# Point mutations in a nanobody designed against a CBS domain-containing protein

A phenylalanine in a hydrophobic loop was the most distinctive residue of the site addressed on the target, a CBS domain-containing protein from Gammaproteobacteria. Nearby helices contributed leucines, lysines and a glutamine. All structures and effects on binding were computed, not measured, and reflect a model's assessment of each predicted interface.

Target sequence: MHDIPIDHVMTPDPATVSPQSSAAEARRLLDSNVINHLPVVEDGRLVGILSSSDFLKLHLLDGKLPIFADATVSQIMETKVIVLRETSTLLDAAEKLSIGGFHALPVVDRKKRLVGMVTSSDLIGELVSRLDGQRAG

Starting nanobody sequence: QVQLVESGGGLVQAGGSLRLSCAASGYTSSILTTGWYRQAPGKERELVAGISRDLDVTYYADSVKGRFTISRDNAKNTVYLQMNSLKPEDTAVYYCAAVVDDENFDVYWGQGTQVTVSS

Backbone model:
């Protein structure tokens, strides 16, 4: 179980956004792709992450004091991004998500280029599937 | 639970400069955004400039872009509005407002400071 490669679980080639893009375009991408996390990529390299909860908070703040309408992705993105390597396992992902209160982890190669995304829901679904298989055995 | 006190207003000739300060006290770590509004007699209050506490986001009304600069000193819990190239139409009471991270995103207001720009 704990040696399951992360590429078995991750979503390869996830939707991304540029740091120069508008916050509004990033919000549209989250909404239209029905996803909760959007990696920010520049020249193939991961430089940040955005979440649906970030945009909900910004929307509520704009209702009170509207300063975020013209913001760019680079101005609002989280830059301290916890990542997995392409060589990581399911257990590595579970450890990181359990510690930090994060719900998604980008997967990068050794040059920090984005290769995939994995969410808590993906991990839980995979663990349940494998545990059900072991019960039969 | 946040109090805001503005200072730095006054009378200045057209083309001059003023620097407004908005000092926050109380539960200042809960502040998420701060803005400067202004209201001239007989006009609606308008947002002039705003700044996030923890993000790299600022906002300026078109009428002040290039002339006004908002900044913050989080260690002093103070937000500044540097007003350059002042015009008579900038004459107004300037108010500081802050949105806090509570259940309702409550907004707290200062008392206002008068800015008068003579021609």
């Amino acid at each position: 179980m704990h040696d399951i490669p992360i590429d078995h679980v991750m979503t390869p080639d996830p939707a991304t956004v540029s740091p120069q893009s508008s916050a509004a375009e990033a919000r549209r991408l989250l909404d239209s792709n029905v996803i909760n996390h959007l990696p920010v990529v520049e020249d193939g390299r991961l430089v940040g992450i955005l979440s649906s909860s970030d945009f909900l908070k910004l929307h509520l703040l704009d209702g009170k004091l509207p300063i975020f309408a013209d913001a760019t992705v680079s101005q609002i993105m989280e830059t301290k991004v916890i990542v997995l390597r392409e060589t990581s396992t399911l257990l590595d992902a579970a450890e990181k998500l359990s510690i930090g209160g994060f719900h998604a982890l980008p997967v990068v190669d050794r040059k920090k280029r984005l290769v995939g995304m994995v969410t808590s829901s993906d991990l839980i679904g995979e663990l349940v599937s494998r545990l059900d298989g072991q019960r039969a055995g | 639970q946040v109090q805001l006190v503005e200072s730095g207003g006054g009378l200045v000739q057209a083309g001059g400069s003023l620097r407004l300060s908005c000092a926050a006290s109380g539960y200042t770590s809960s502040i998420l955004t701060t803005g400067w509004y202004r209201q001239a007699p007989g006009k609606e209050r308008e947002l002039v400039a705003g700044i996030s506490r923890d993000l790299d986001v600022t906002y300026y009304a078109d009428s002040v872009k290039g002339r006004f600069t908002i900044s913050r000193d989080n260690a002093k819990n103070t937000v500044y509005l540097q007003m350059n190239s002042l015009k008579p139409e900038d004459t107004a009471v300037y108010y500081c407002a802050a949105v806090v991270d509570d259940e309702n995103f409550d907004v707290y207001w200062g008392q206002g400071t008068q800015v008068t720009v003579s021609s």

Residues were numbered sequentially along each chain, without an antibody numbering scheme. Each trial introduced one mutation into the parent, the best design at that point, and was compared with it.

## 1. Phe105Ile

Phe105Ile, in CDR3 of the nanobody, was predicted to be strongly deleterious. The parent's phenylalanine lay against Leu60, Leu61 and Lys64 of the target, whereas the variant could not be placed reliably. Isoleucine is also hydrophobic, so the reach or flat shape of the ring probably mattered. The starting design remained the parent.

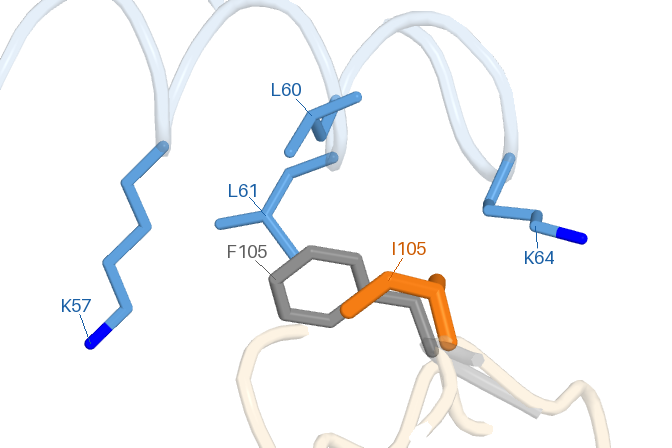
Phe105Ile laid onto the parent's pose, with the old side chain in gray, the new one in orange and target residues Lys57, Leu60, Leu61 and Lys64 in blue. In every panel, a dashed line is a polar contact in that particular model; the text counts only contacts that most of the models share.

## 2. Val107Leu

The modelled interface improved with Val107Leu, also in CDR3. Valine had rested against target Lys64, while the longer leucine only grazed Lys64 and Leu65. Elsewhere, nanobody Asp101 lost its salt bridge to target Lys57, and nanobody Phe105 lost contact with Lys64. These contacts did not explain the gain. The variant became the new parent.

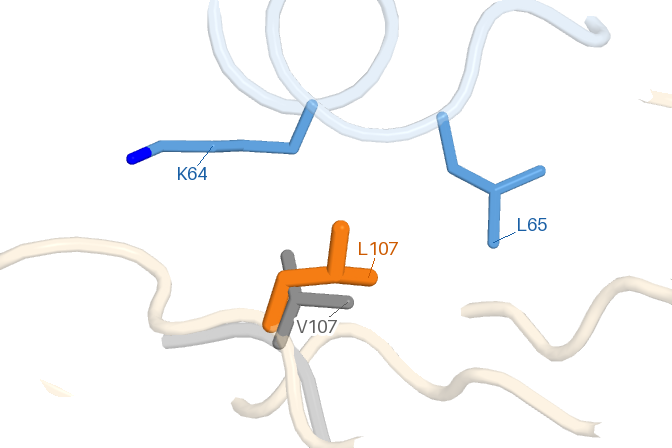
Val107Leu with target residues Lys64 and Leu65.

## 3. Asp56Asn

Asp56Asn, in CDR2, was predicted to be neutral. Both residues formed a hydrogen bond to target Gln75 through their backbone. Such a bond needs no particular side chain, which may be why removing the negative charge made little difference. The parent was retained.

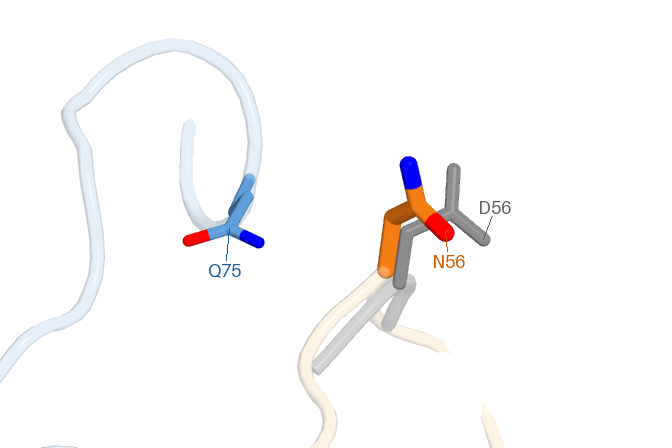
Asp56Asn with target residue Gln75.

## 4. Leu32Val

Predicted affinity was essentially unchanged by Leu32Val in CDR1, and the mutation was not kept. Leucine had contacted target Lys57 and Leu61, but the shorter valine reached only Leu61. The salt bridge from nanobody Asp101 to Lys57 also returned. Either these changes offset each other or neither interaction with Lys57 contributed much.

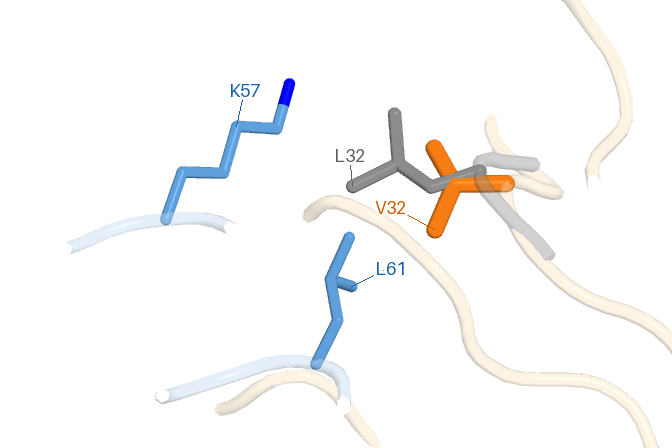
Leu32Val with target residues Lys57 and Leu61.

## 5. Asp56Ser

The Asp56Ser variant was predicted to bind about as well as the parent, which it did not replace. The backbone hydrogen bond to target Gln75 persisted, although nanobody Ser52 lost contact with target Phe68. As with asparagine, the result suggested that the carboxylate at this CDR2 position was dispensable.

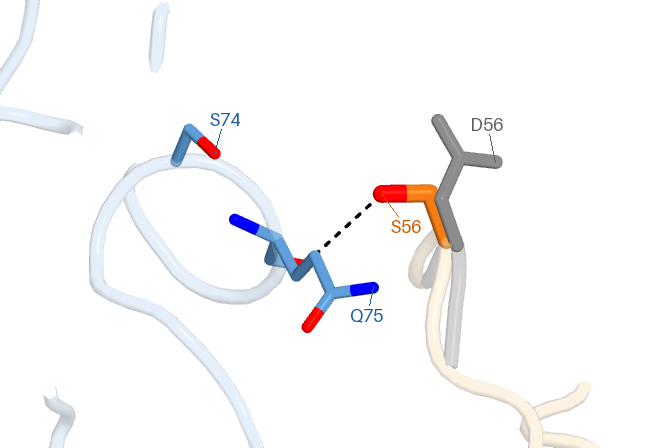
Asp56Ser with target residues Ser74 and Gln75.

## 6. Phe105Val

The modelled interface deteriorated with Phe105Val, which was discarded. Phenylalanine had covered target Leu60 and Leu61, while valine merely brushed Lys64. Nanobody Tyr37 also lost contact with target Leu65, as did nanobody Val99 with target Leu61. A short, branched side chain apparently could not stand in for the ring. The predicted loss was milder than with isoleucine, but the two variants had different parents.

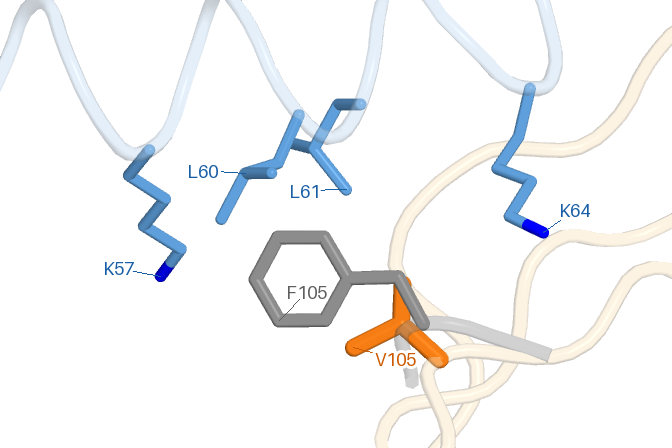
Phe105Val with target residues Lys57, Leu60, Leu61 and Lys64.

## 7. Tyr59Asn

Tyr59Asn, in CDR2, was expected neither to help nor to hurt. Asparagine preserved the tyrosine's contact with target Ile67 and added a hydrogen bond to the backbone of target Pro66. Nanobody Phe105 regained target Lys64, and nanobody Ser52 lost target Phe68. An aromatic ring seemed unnecessary here, but the new hydrogen bond brought no net advantage, and tyrosine was kept.

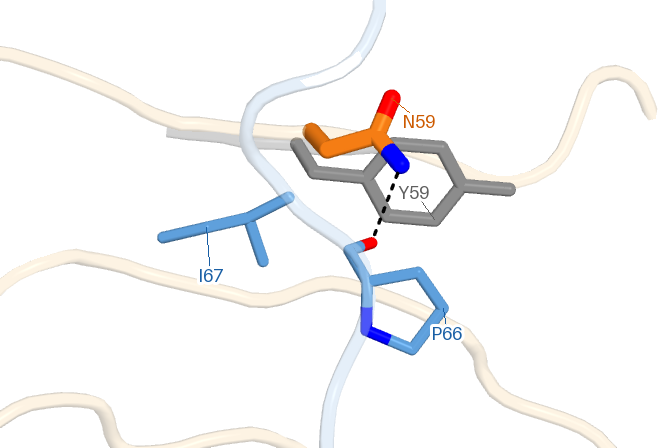
Tyr59Asn with target residues Pro66 and Ile67.

## 8. Val57Gln

Predicted affinity was far lower after Val57Gln in CDR2, and the parent stood. Valine had nestled against Ile67, Phe68 and Gln75 of the target. The variant yielded no dependable binding arrangement, plausibly because a longer, polar side chain was poorly suited to this largely hydrophobic spot.

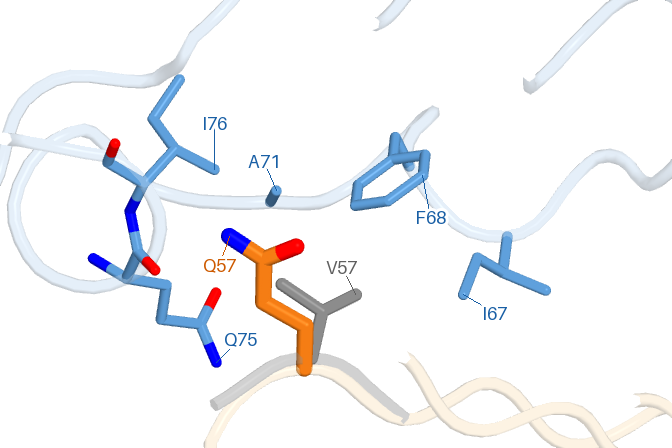
Val57Gln laid onto the parent's pose, with target residues Ile67, Phe68, Ala71, Gln75 and Ile76.

## 9. Val57Asp

Val57Asp was predicted to bind much worse and was rejected. Its position on the target was again uncertain. Aspartate is close to valine in size, but in the parent's arrangement it would have put a charge beside target Ile67 and Phe68. Together, the two substitutions pointed to a need for nonpolar character at nanobody position 57.

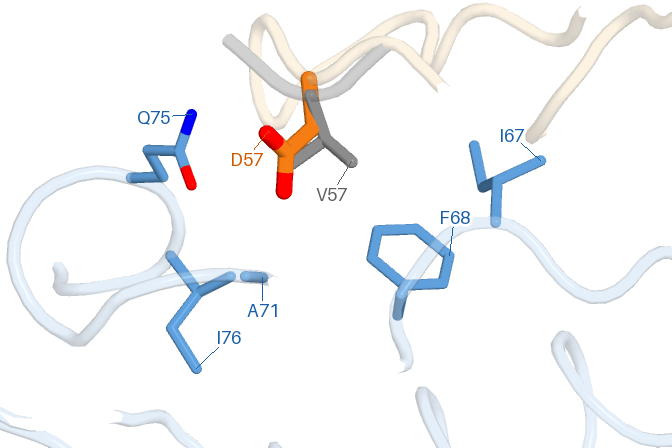
Val57Asp laid onto the parent's pose, with target residues Ile67, Phe68, Ala71, Gln75 and Ile76.

## 10. Phe105Gln

Phe105Gln was expected to hurt binding severely and was not carried forward. The ring that had lain over target Leu60 and Leu61 gave way to a flexible amide, and no trustworthy complex emerged. Since both aliphatic replacements had also fared badly, a broad hydrophobic face was the likeliest requirement.

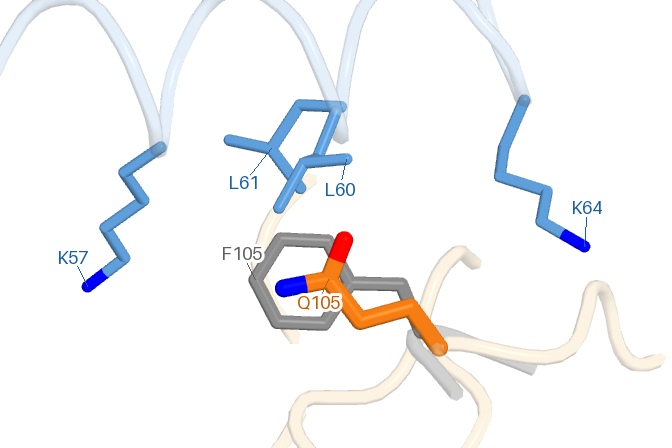
Phe105Gln laid onto the parent's pose, with target residues Lys57, Leu60, Leu61 and Lys64.

## 11. Thr33Trp

With Thr33Trp in CDR1, the modelled interface deteriorated sharply. The small threonine had fitted against Ile67 and Phe68 in the target loop, whereas the tryptophan variant could not be positioned with confidence. The indole was probably too bulky for the available space. Threonine was retained.

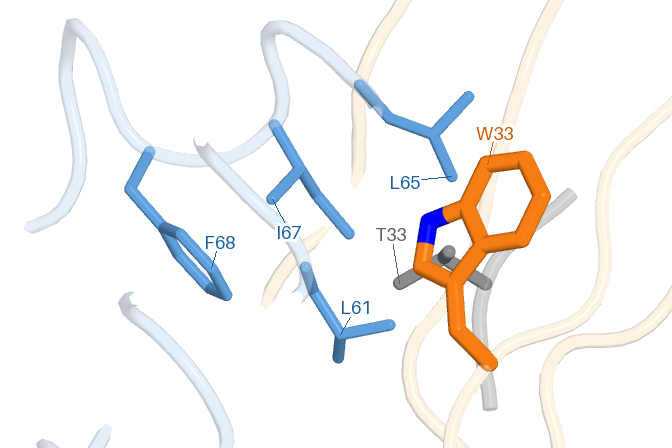
Thr33Trp with target residues Leu61, Leu65, Ile67 and Phe68.

## 12. Asp56Pro

Asp56Pro was predicted to be beneficial. Proline kept the backbone hydrogen bond to target Gln75 and also pressed against that residue, a contact that aspartate, asparagine and serine had not made. This packing may have accounted for the gain, and proline's restricted backbone may also have steadied CDR2. The variant, which already carried Val107Leu, became the parent.

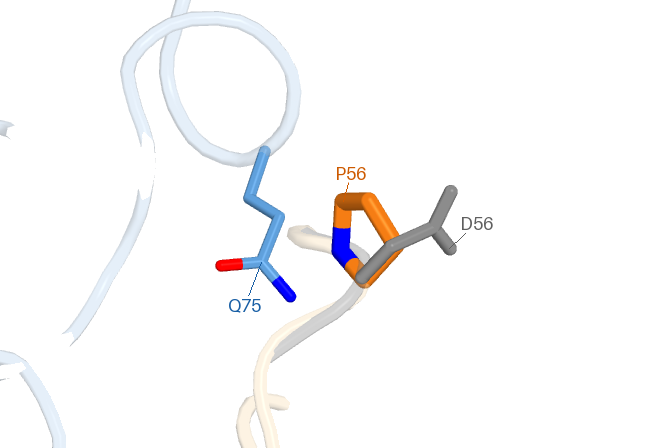
Asp56Pro with target residue Gln75.

## 13. Ser52Phe

Ser52Phe, in CDR2, lowered predicted affinity greatly and was set aside. Serine had sat against target Phe68, but the variant's binding mode was unresolved. Although aromatic rings can stack favorably, there was probably no room for another one here. Merely losing the serine's contact with Phe68 had been tolerated in trials 5 and 7, which made crowding the more plausible cause.

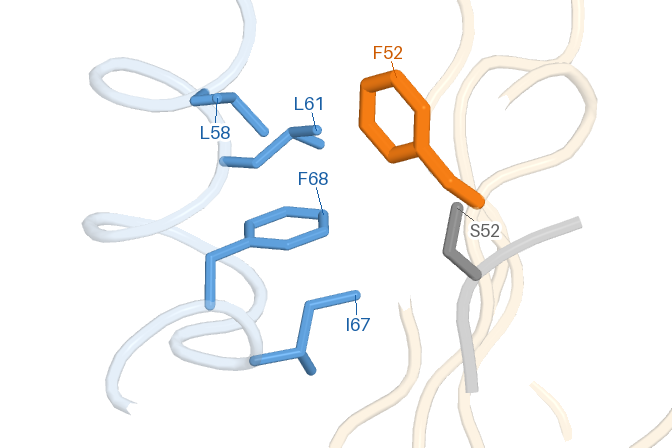
Ser52Phe with target residues Leu58, Leu61, Ile67 and Phe68.

## 14. Val99Gln

A large drop in predicted affinity followed Val99Gln in CDR3, so the parent was unchanged. Valine had contacted Leu61, Lys64 and Leu65, where the target helix runs into the loop. No reliable placement was obtained with glutamine. Burying an amide between leucines would be costly, although the added length may also have interfered.

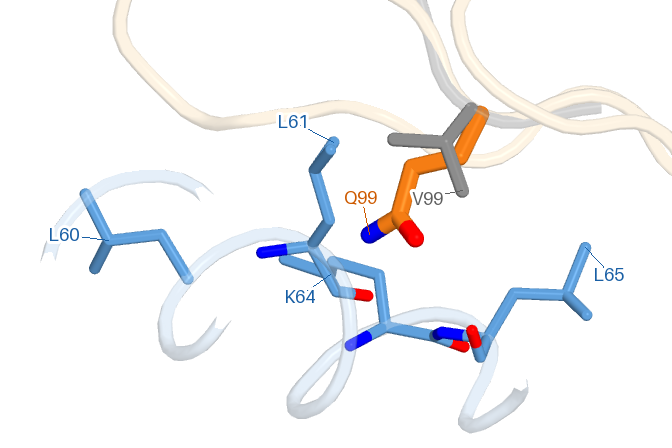
Val99Gln laid onto the parent's pose, with target residues Leu60, Leu61, Lys64 and Leu65.

## 15. Leu55Asn

The CDR2 variant Leu55Asn was predicted to bind worse and was not adopted. Leucine had lain against target Phe68 and Ile76, whereas asparagine contacted Gln75 instead. Other contacts shifted too: nanobody Thr33 exchanged target Leu65 for Phe68, nanobody Val57 exchanged target Ile67 for Ala71, and nanobody Phe105 reached target Lys57. Nanobody Pro56 lost its packing against Gln75. The new contacts apparently did not compensate for the loss of hydrophobic cover on Phe68 and Ile76.

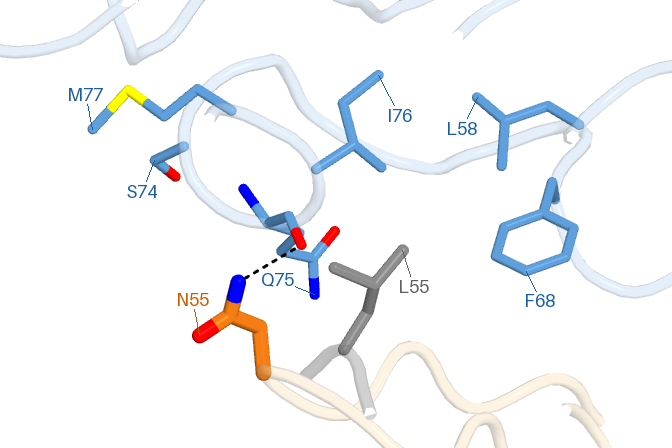
Leu55Asn with target residues including Phe68, Gln75 and Ile76.

## Final design

The best design overall came from trial 12 and carried Val107Leu and Asp56Pro. It was predicted to bind much better than the starting nanobody, although confidence in its modelled interface was only moderate.

Final nanobody sequence: QVQLVESGGGLVQAGGSLRLSCAASGYTSSILTTGWYRQAPGKERELVAGISRDLPVTYYADSVKGRFTISRDNAKNTVYLQMNSLKPEDTAVYYCAAVVDDENFDLYWGQGTQVTVSS

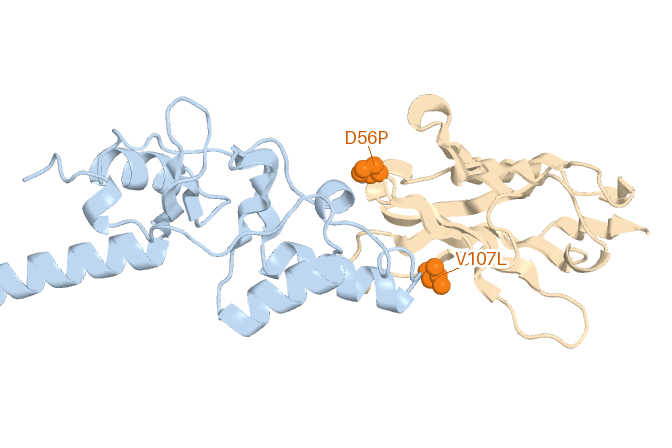
The final complex, with the target in pale blue, the nanobody in pale orange and the side chains that differ from the start as orange spheres.

## What the target wants from a binder

The predictions favored close hydrophobic packing on two adjoining parts of the target. On the helix bearing Leu60 and Leu61, they favored a broad ring at nanobody position 105, where isoleucine, valine and glutamine all fell short of phenylalanine. Beside it, a compact nonpolar valine at position 99 bridged target Leu61 and Leu65. Around target Ile67, Phe68 and Ile76, they favored nonpolar side chains such as nanobody Leu55 and Val57, with small residues at positions 33 and 52. Nanobody framework residues Tyr37 and Leu47 also contacted the target loop but were not varied.

Proline was preferred at nanobody position 56, where it added packing to a backbone hydrogen bond with target Gln75. Leucine was preferred to valine at position 107, for reasons that remained unclear. Positions 32 and 59 each tolerated a smaller residue, and neither the salt bridge to target Lys57 nor a hydrogen bond to target Pro66 came with a net predicted gain. The changes to avoid, according to the predictions, were polar side chains at nanobody positions 55, 57 and 99, bulky aromatics at 33 and 52, and loss of the ring at 105.